Side-chain requirements of a minibinder against a bacterial protein-tyrosine-phosphatase

The starting design was a 70-residue, three-helix minibinder, modelled against a bacterial protein-tyrosine-phosphatase with its first and third helices making most of the contact.

Target sequence: MKRILVLCTGNSCRSVMAEALINQLKGAEFQAVSAGSQPAGYVHPKSIETLKRHGIDPGHPVSKSWDEFAGQPFDYVITVCDQAANEVCPIFYGEYKKLHWSTPDPAKAEGTEAEIEAAFDEAFQLLKTRIEEELV

Starting design: QHEYDFEKLMTEEMLEQMEENRENFKKNKEKLQRRKKRYEEEGDYDSDNYHDLVFFEEMMDFYEEKYLNQ

Computed backbone of the complex, before any changes:
């Protein structure tokens, strides 16, 4: 079982969706957790709604600090936002594969409910594609 | 802008998150507001963190009005 740490600064949207996707689509080989450098402290409800709408079990995600995982070994450390990619280096060490899956922040979306849902669906789909292509 | 329907977004899961932190609600809101203000003072309105803080401040305002200020 290979361990994956998925990082985004707030740990409320993209990293939450990526964690649930990995655990459901690749759970035979991989176990994912997620964290943030500056966690929002809450999981965005559209993250959960989007996972459910696409048939992915969200579990019970928690917006949490990467400090909870300091010193733990990981086989992969995956950043999903550009800010987290710049922050990760001094905290995690050892022999892990570093991946960066730059994903637009769906929380920035403005407009109608449908336009906001489309932003979350786009982020979901980009993450799903990365998971299917790169976690083999 | 405010395209969110917070009544709809206050799901069972979201309420659980808010209620687990109910005793610290005021402190947590003030901490979040200070973080948000720091971004504004620096002019950093495009940060992912800023957008999360704006959203959750509004969600916390809704929770407070509906469930705490009765």

The first helix lay along target Tyr42, Val43, Pro45 and Ile48. The third presented two phenylalanines to the surface around target His44, and an aspartate to target Arg14 and Lys108. All structures and outcomes were computed, not measured. Each mutant was compared with the parent sequence, the best design at that point.

Swapping in glutamate 3 to aspartate, lysine 8 to leucine and phenylalanine 55 to leucine left a far weaker predicted binder, with no reliable placement. In the parent, loop residue Glu3 had only grazed the target, Lys8 had paired with target Glu113, and third-helix Phe55 had rested on target His44 and Pro45. Losing the ring or the salt bridge may have mattered, but the edits were not separated.

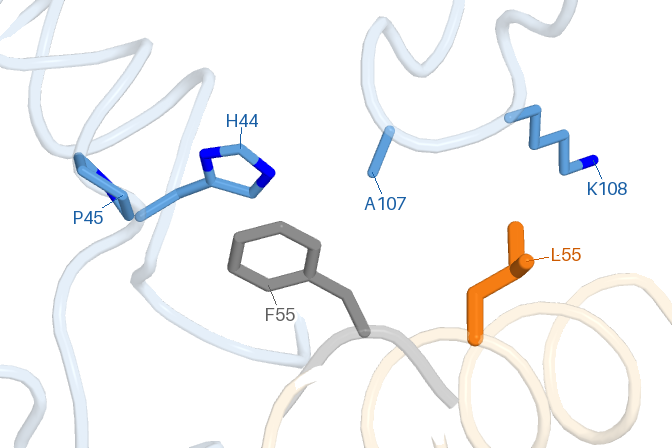
Phenylalanine 55 to leucine, overlaid on the parent pose near target His44, Pro45, Ala107 and Lys108, with the old side chain gray, the new orange and target residues blue. Here and below, any dashes link polar atoms that lie close in one sampled model; the description keeps to bonds found in a majority of the models.

Following aspartate 5 to tyrosine and glutamine 17 to phenylalanine, the complex showed severely impaired predicted binding and no dependable arrangement. Loop residue Asp5 had been peripheral, whereas first-helix Gln17 had hydrogen-bonded to the backbone of target Val43. Phenylalanine cannot make that bond, which suggested the likelier cause.

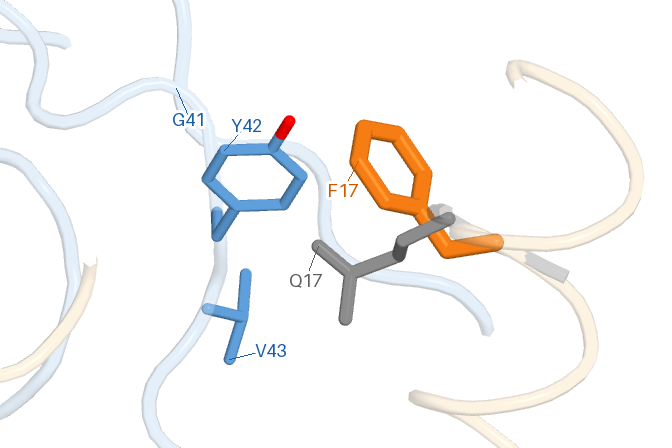
Glutamine 17 to phenylalanine, beside target Gly41, Tyr42 and Val43.

Methionine 59 to serine, applied to the third helix, yielded a far looser predicted binder that could not be placed confidently. Met59 had only brushed target Pro45, so its contacts did not explain the loss; it may have supported the binder's own fold.

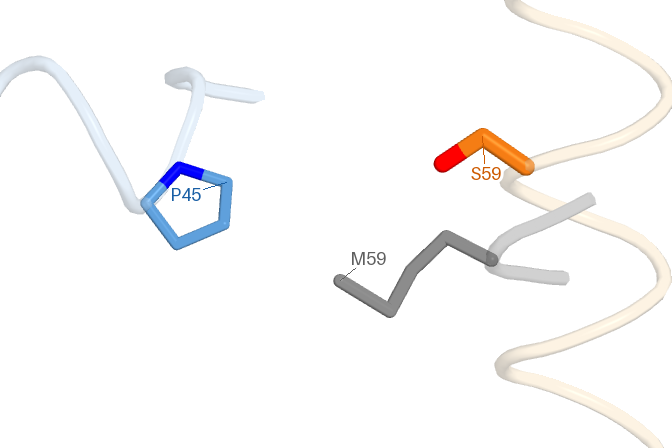
Methionine 59 to serine, overlaid on the parent pose near target Pro45.

Introducing lysine 8 to phenylalanine and methionine 14 to lysine greatly weakened predicted binding and left the pose uncertain. First-helix Met14 had lain against target Tyr42 and Pro45, where burying a charge would probably be costly, although removal of the binder's Lys8 salt bridge could also have contributed.

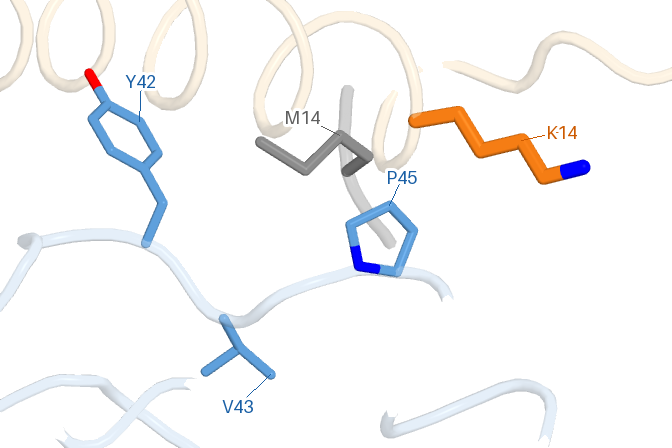
Methionine 14 to lysine, overlaid on the parent pose near target Tyr42, Val43 and Pro45.

After glutamate 23 to proline, the complex showed improved predicted binding, and the mutant became the parent sequence. Neither residue at this loop position touched the target steadily. Proline restricts the backbone and may have steadied the turn between the first two helices.

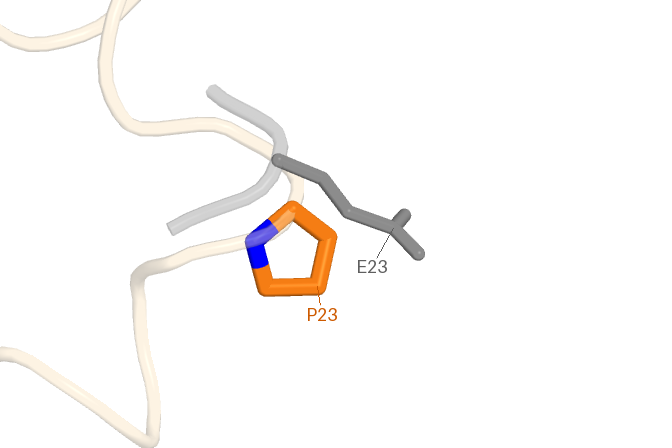
Glutamate 23 to proline, with no target residue close enough to draw.

Asparagine 21 to leucine with aspartate 48 to glutamate yielded a looser predicted binder. In the third helix, Asp48 had bridged target Arg14 and Lys108, but the longer glutamate retained only Arg14. First-helix Leu21 made no steady contact, and neighbouring Met18 lost its packing against target Tyr42, so either edit could have been responsible.

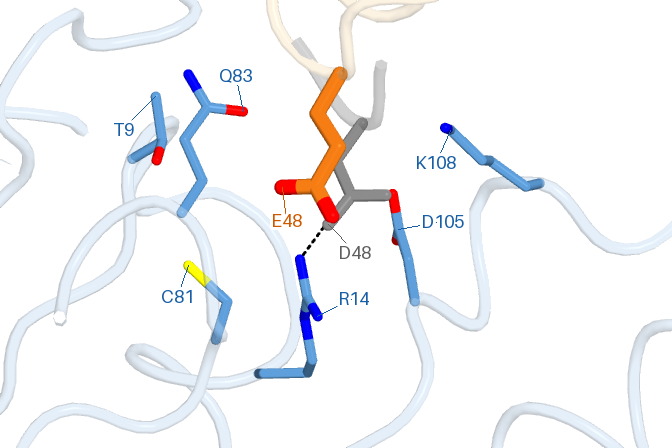
Aspartate 48 to glutamate, among target residues including Arg14, Asp105 and Lys108.

Changing asparagine 49 to histidine gave a stronger predicted binder, which was carried forward. This third-helix position kept its contact with target Thr9, while the ring added packing against target Gln38 and a hydrogen bond to its backbone, a bond that binder Arg35 gave up. Binder Tyr39 also gained a hydrogen bond to target Gln83. Histidine's greater reach plausibly suited this polar patch.

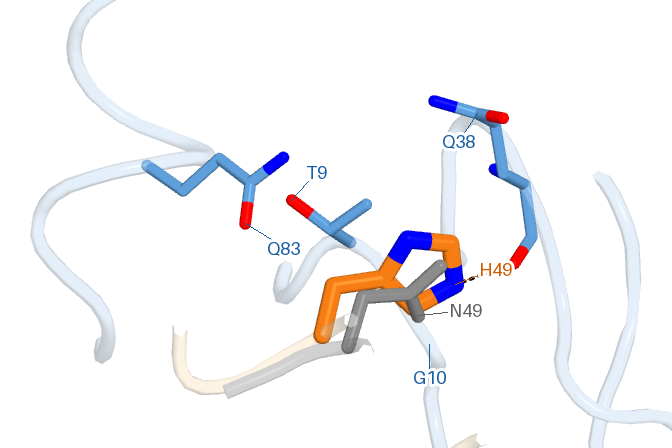
Asparagine 49 to histidine, beside target Thr9, Gly10, Gln38 and Gln83.

Following glutamate 3 to lysine, predicted binding was essentially unchanged, and the parent sequence was retained. Neither side chain engaged the target steadily from this terminal loop, consistent with its tolerance of a charge reversal.

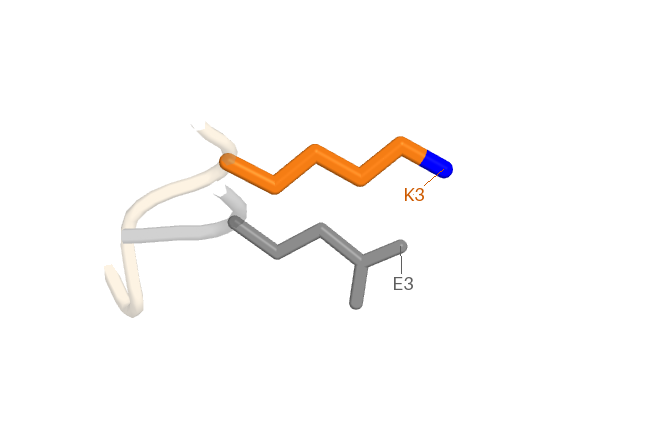
Glutamate 3 to lysine, with no target residue close enough to draw.

Histidine 49 to aspartate yielded a looser predicted binder. Aspartate still touched target Thr9 but lost both interactions with target Gln38. Binder Arg35 recovered its bond there, apparently without compensating, which supported the value of the histidine ring.

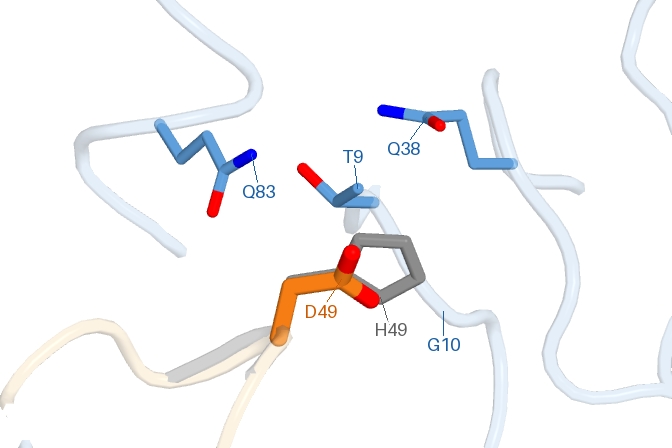
Histidine 49 to aspartate, beside target Thr9, Gly10, Gln38 and Gln83.

Swapping in leucine 9 to methionine, asparagine 21 to histidine and aspartate 46 to arginine left an about equally good predicted binder, which was not adopted. Loop residue Met9 still lay on target Pro45 and Lys46, and His21 on target Tyr42. Loop position 46 bonded to target Lys108 through its own backbone, which probably made its side chain less important.

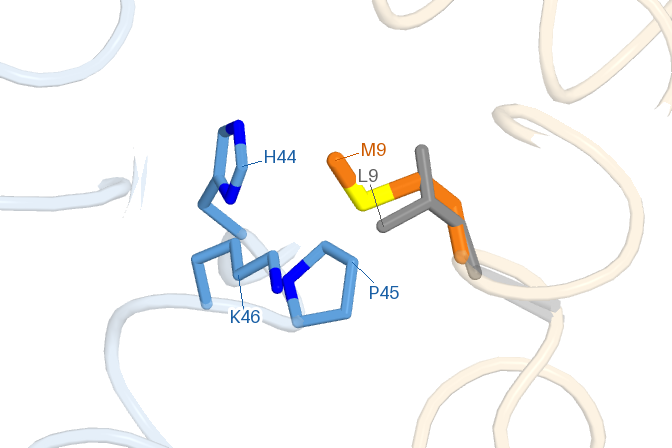
Leucine 9 to methionine, beside target His44, Pro45 and Lys46.

After glutamate 13 to lysine, the complex showed impaired predicted binding. This first-helix residue continued to lean on target Ile48 but lost its salt bridge to target Lys52, suggesting that the site favored a negative charge.

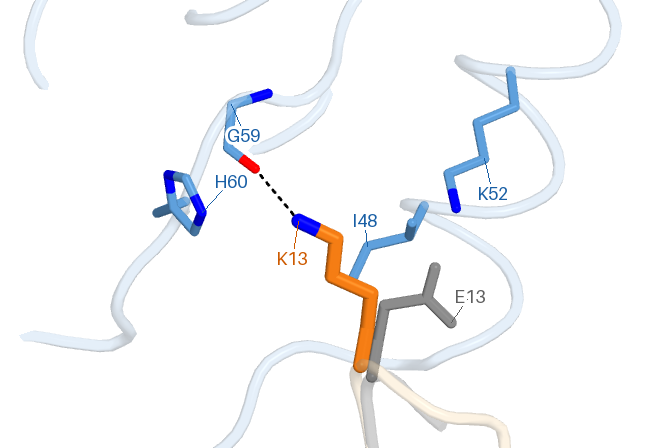
Glutamate 13 to lysine, near target Ile48, Lys52, Gly59 and His60.

Phenylalanine 56 to asparagine, applied to the third helix, yielded a far looser predicted binder without a credible pose. The ring had nestled among target Ser12, Ala40, Tyr42, Val43 and His44, a space that a small polar amide presumably could not fill.

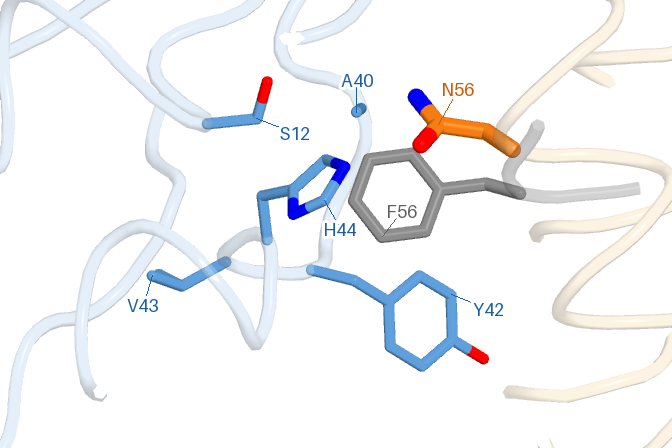
Phenylalanine 56 to asparagine, overlaid on the parent pose among target Ser12, Ala40, Tyr42, Val43 and His44.

Introducing asparagine 21 to lysine, aspartate 52 to glutamate and leucine 68 to isoleucine strengthened predicted binding, and all three edits were kept. Lys21 reached target Gly41 as well as Tyr42. Third-helix Glu52 preserved a hydrogen bond to target Ser12 and added packing against Gly10 and Ala40, while binder Ile68 had no steady contact. The longer side chains may have helped, but none was tested alone.

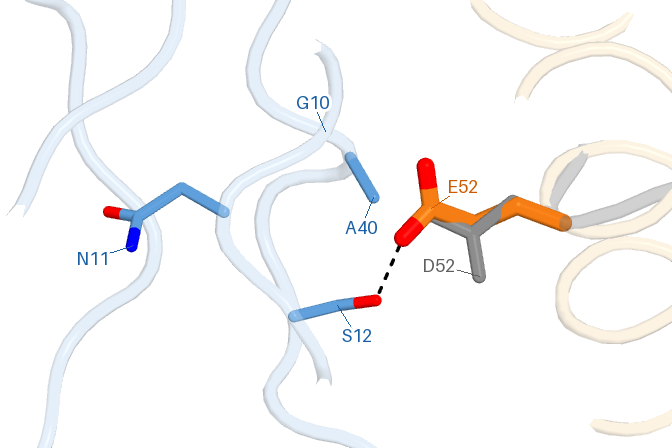
Aspartate 52 to glutamate, beside target Gly10, Asn11, Ser12 and Ala40.

Following asparagine 28 to aspartate, predicted binding stayed about the same, and the parent sequence stood. Second-helix Asn28 had merely skimmed target Tyr42, so aspartate's lack of contact apparently cost little.

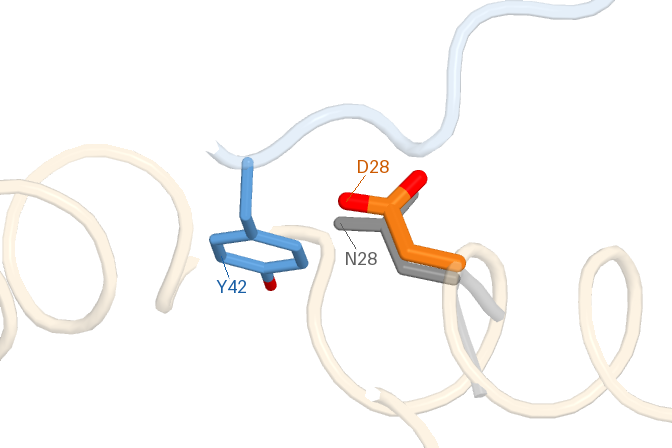
Asparagine 28 to aspartate, near target Tyr42.

Threonine 11 to valine yielded a looser predicted binder. This loop residue lost only a marginal contact with target Pro45. Farther away, binder Glu52 lost its packing against target Gly10 and Ala40 and approached the like-charged Asp105, suggesting an indirect effect on how the binder sat.

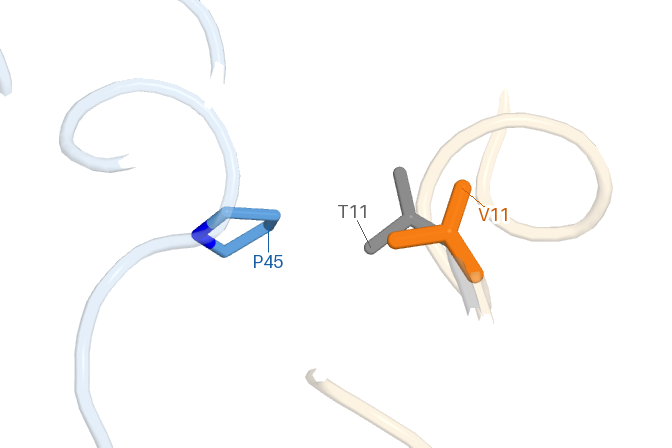
Threonine 11 to valine, near target Pro45.

Changing tyrosine 39 to glutamine left a weaker predicted binder. The second helix lost its hydrogen bond to target Gln83, and binder His49 lost its bond to the target's Gln38 backbone. Glutamine was probably too short to stand in for tyrosine's hydroxyl.

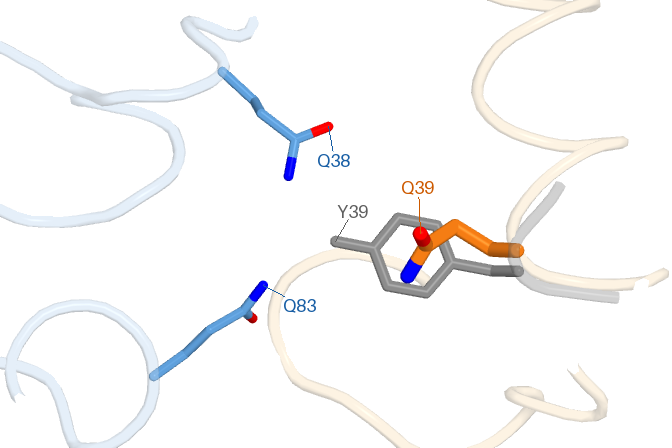
Tyrosine 39 to glutamine, near target Gln38 and Gln83.

After glutamate 13 to aspartate and arginine 35 to methionine, the complex showed improved predicted binding, and both edits were adopted. Asp13 preserved the contacts with target Ile48 and Lys52. Second-helix Met35 still lay against target Gln38 but lacked arginine's hydrogen bond to the Pro39 backbone. With no contact gained, the improvement remained unexplained.

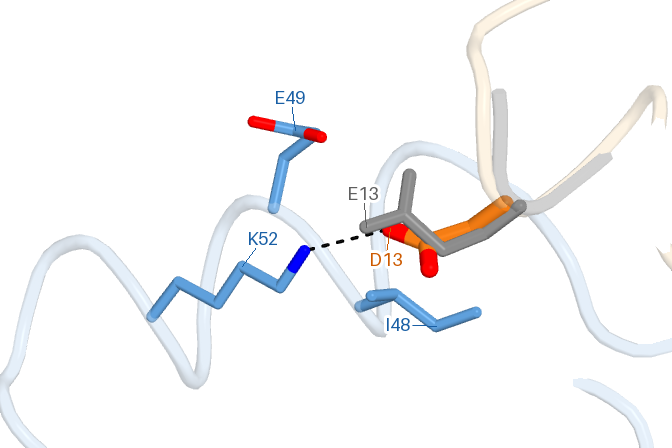
Glutamate 13 to aspartate, beside target Ile48, Glu49 and Lys52.

Glutamate 3 to lysine, leucine 32 to isoleucine and glutamate 52 to aspartate together yielded a binder predicted to be roughly equivalent to the parent sequence, which was retained. Lys3 paired with target Glu110 and second-helix Ile32 met target Tyr42, while Asp52 kept the bond to target Ser12 but lost its packing. Gains and losses may have cancelled.

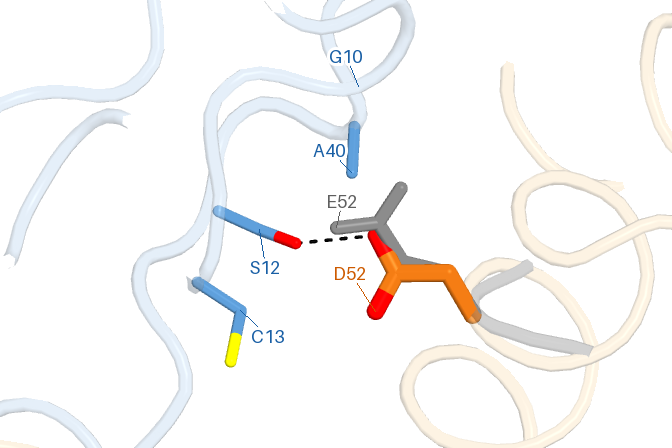
Glutamate 52 to aspartate, beside target Gly10, Ser12, Cys13 and Ala40.

The best design overall carried Asp13, Lys21, Pro23, Met35, His49, Glu52 and Ile68. Its interface was confidently modelled, and it was predicted to bind far better than the starting design.

Final design: QHEYDFEKLMTEDMLEQMEEKRPNFKKNKEKLQRMKKRYEEEGDYDSDHYHELVFFEEMMDFYEEKYINQ

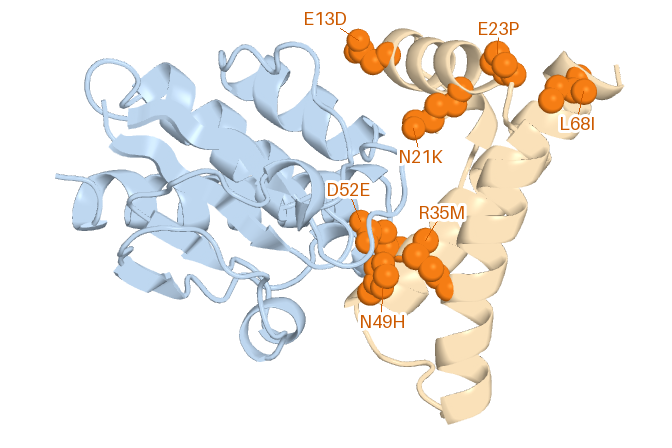
The final complex, with the target pale blue, the binder pale orange and side chains that differ from the start as orange spheres.

Taken together, the predictions favored a nonpolar centre over the target stretch from Ala40 to Pro45. Binder Phe56 was the clearest requirement, with Met59 probably supporting it indirectly. Phe55, Met14 and the hydrogen-bonding amide of Gln17 also appeared valuable, although they were edited only in combinations.

Around this centre, the predictions favored matched polar partners: an acid at binder position 13 for target Lys52, histidine at 49 for target Gln38, tyrosine at 39 for target Gln83 and, less certainly, aspartate at 48 for target Arg14 and Lys108. Either acid at binder position 52 could bond to target Ser12. In the binder's loops, proline at 23 and threonine at 11 were preferred despite little or no target contact. The changes to avoid, by the same predictions, were small polar or charged residues in the nonpolar centre, a positive charge facing target Lys52, and shorter side chains that surrendered the hydrogen bonds of binder positions 39 and 49.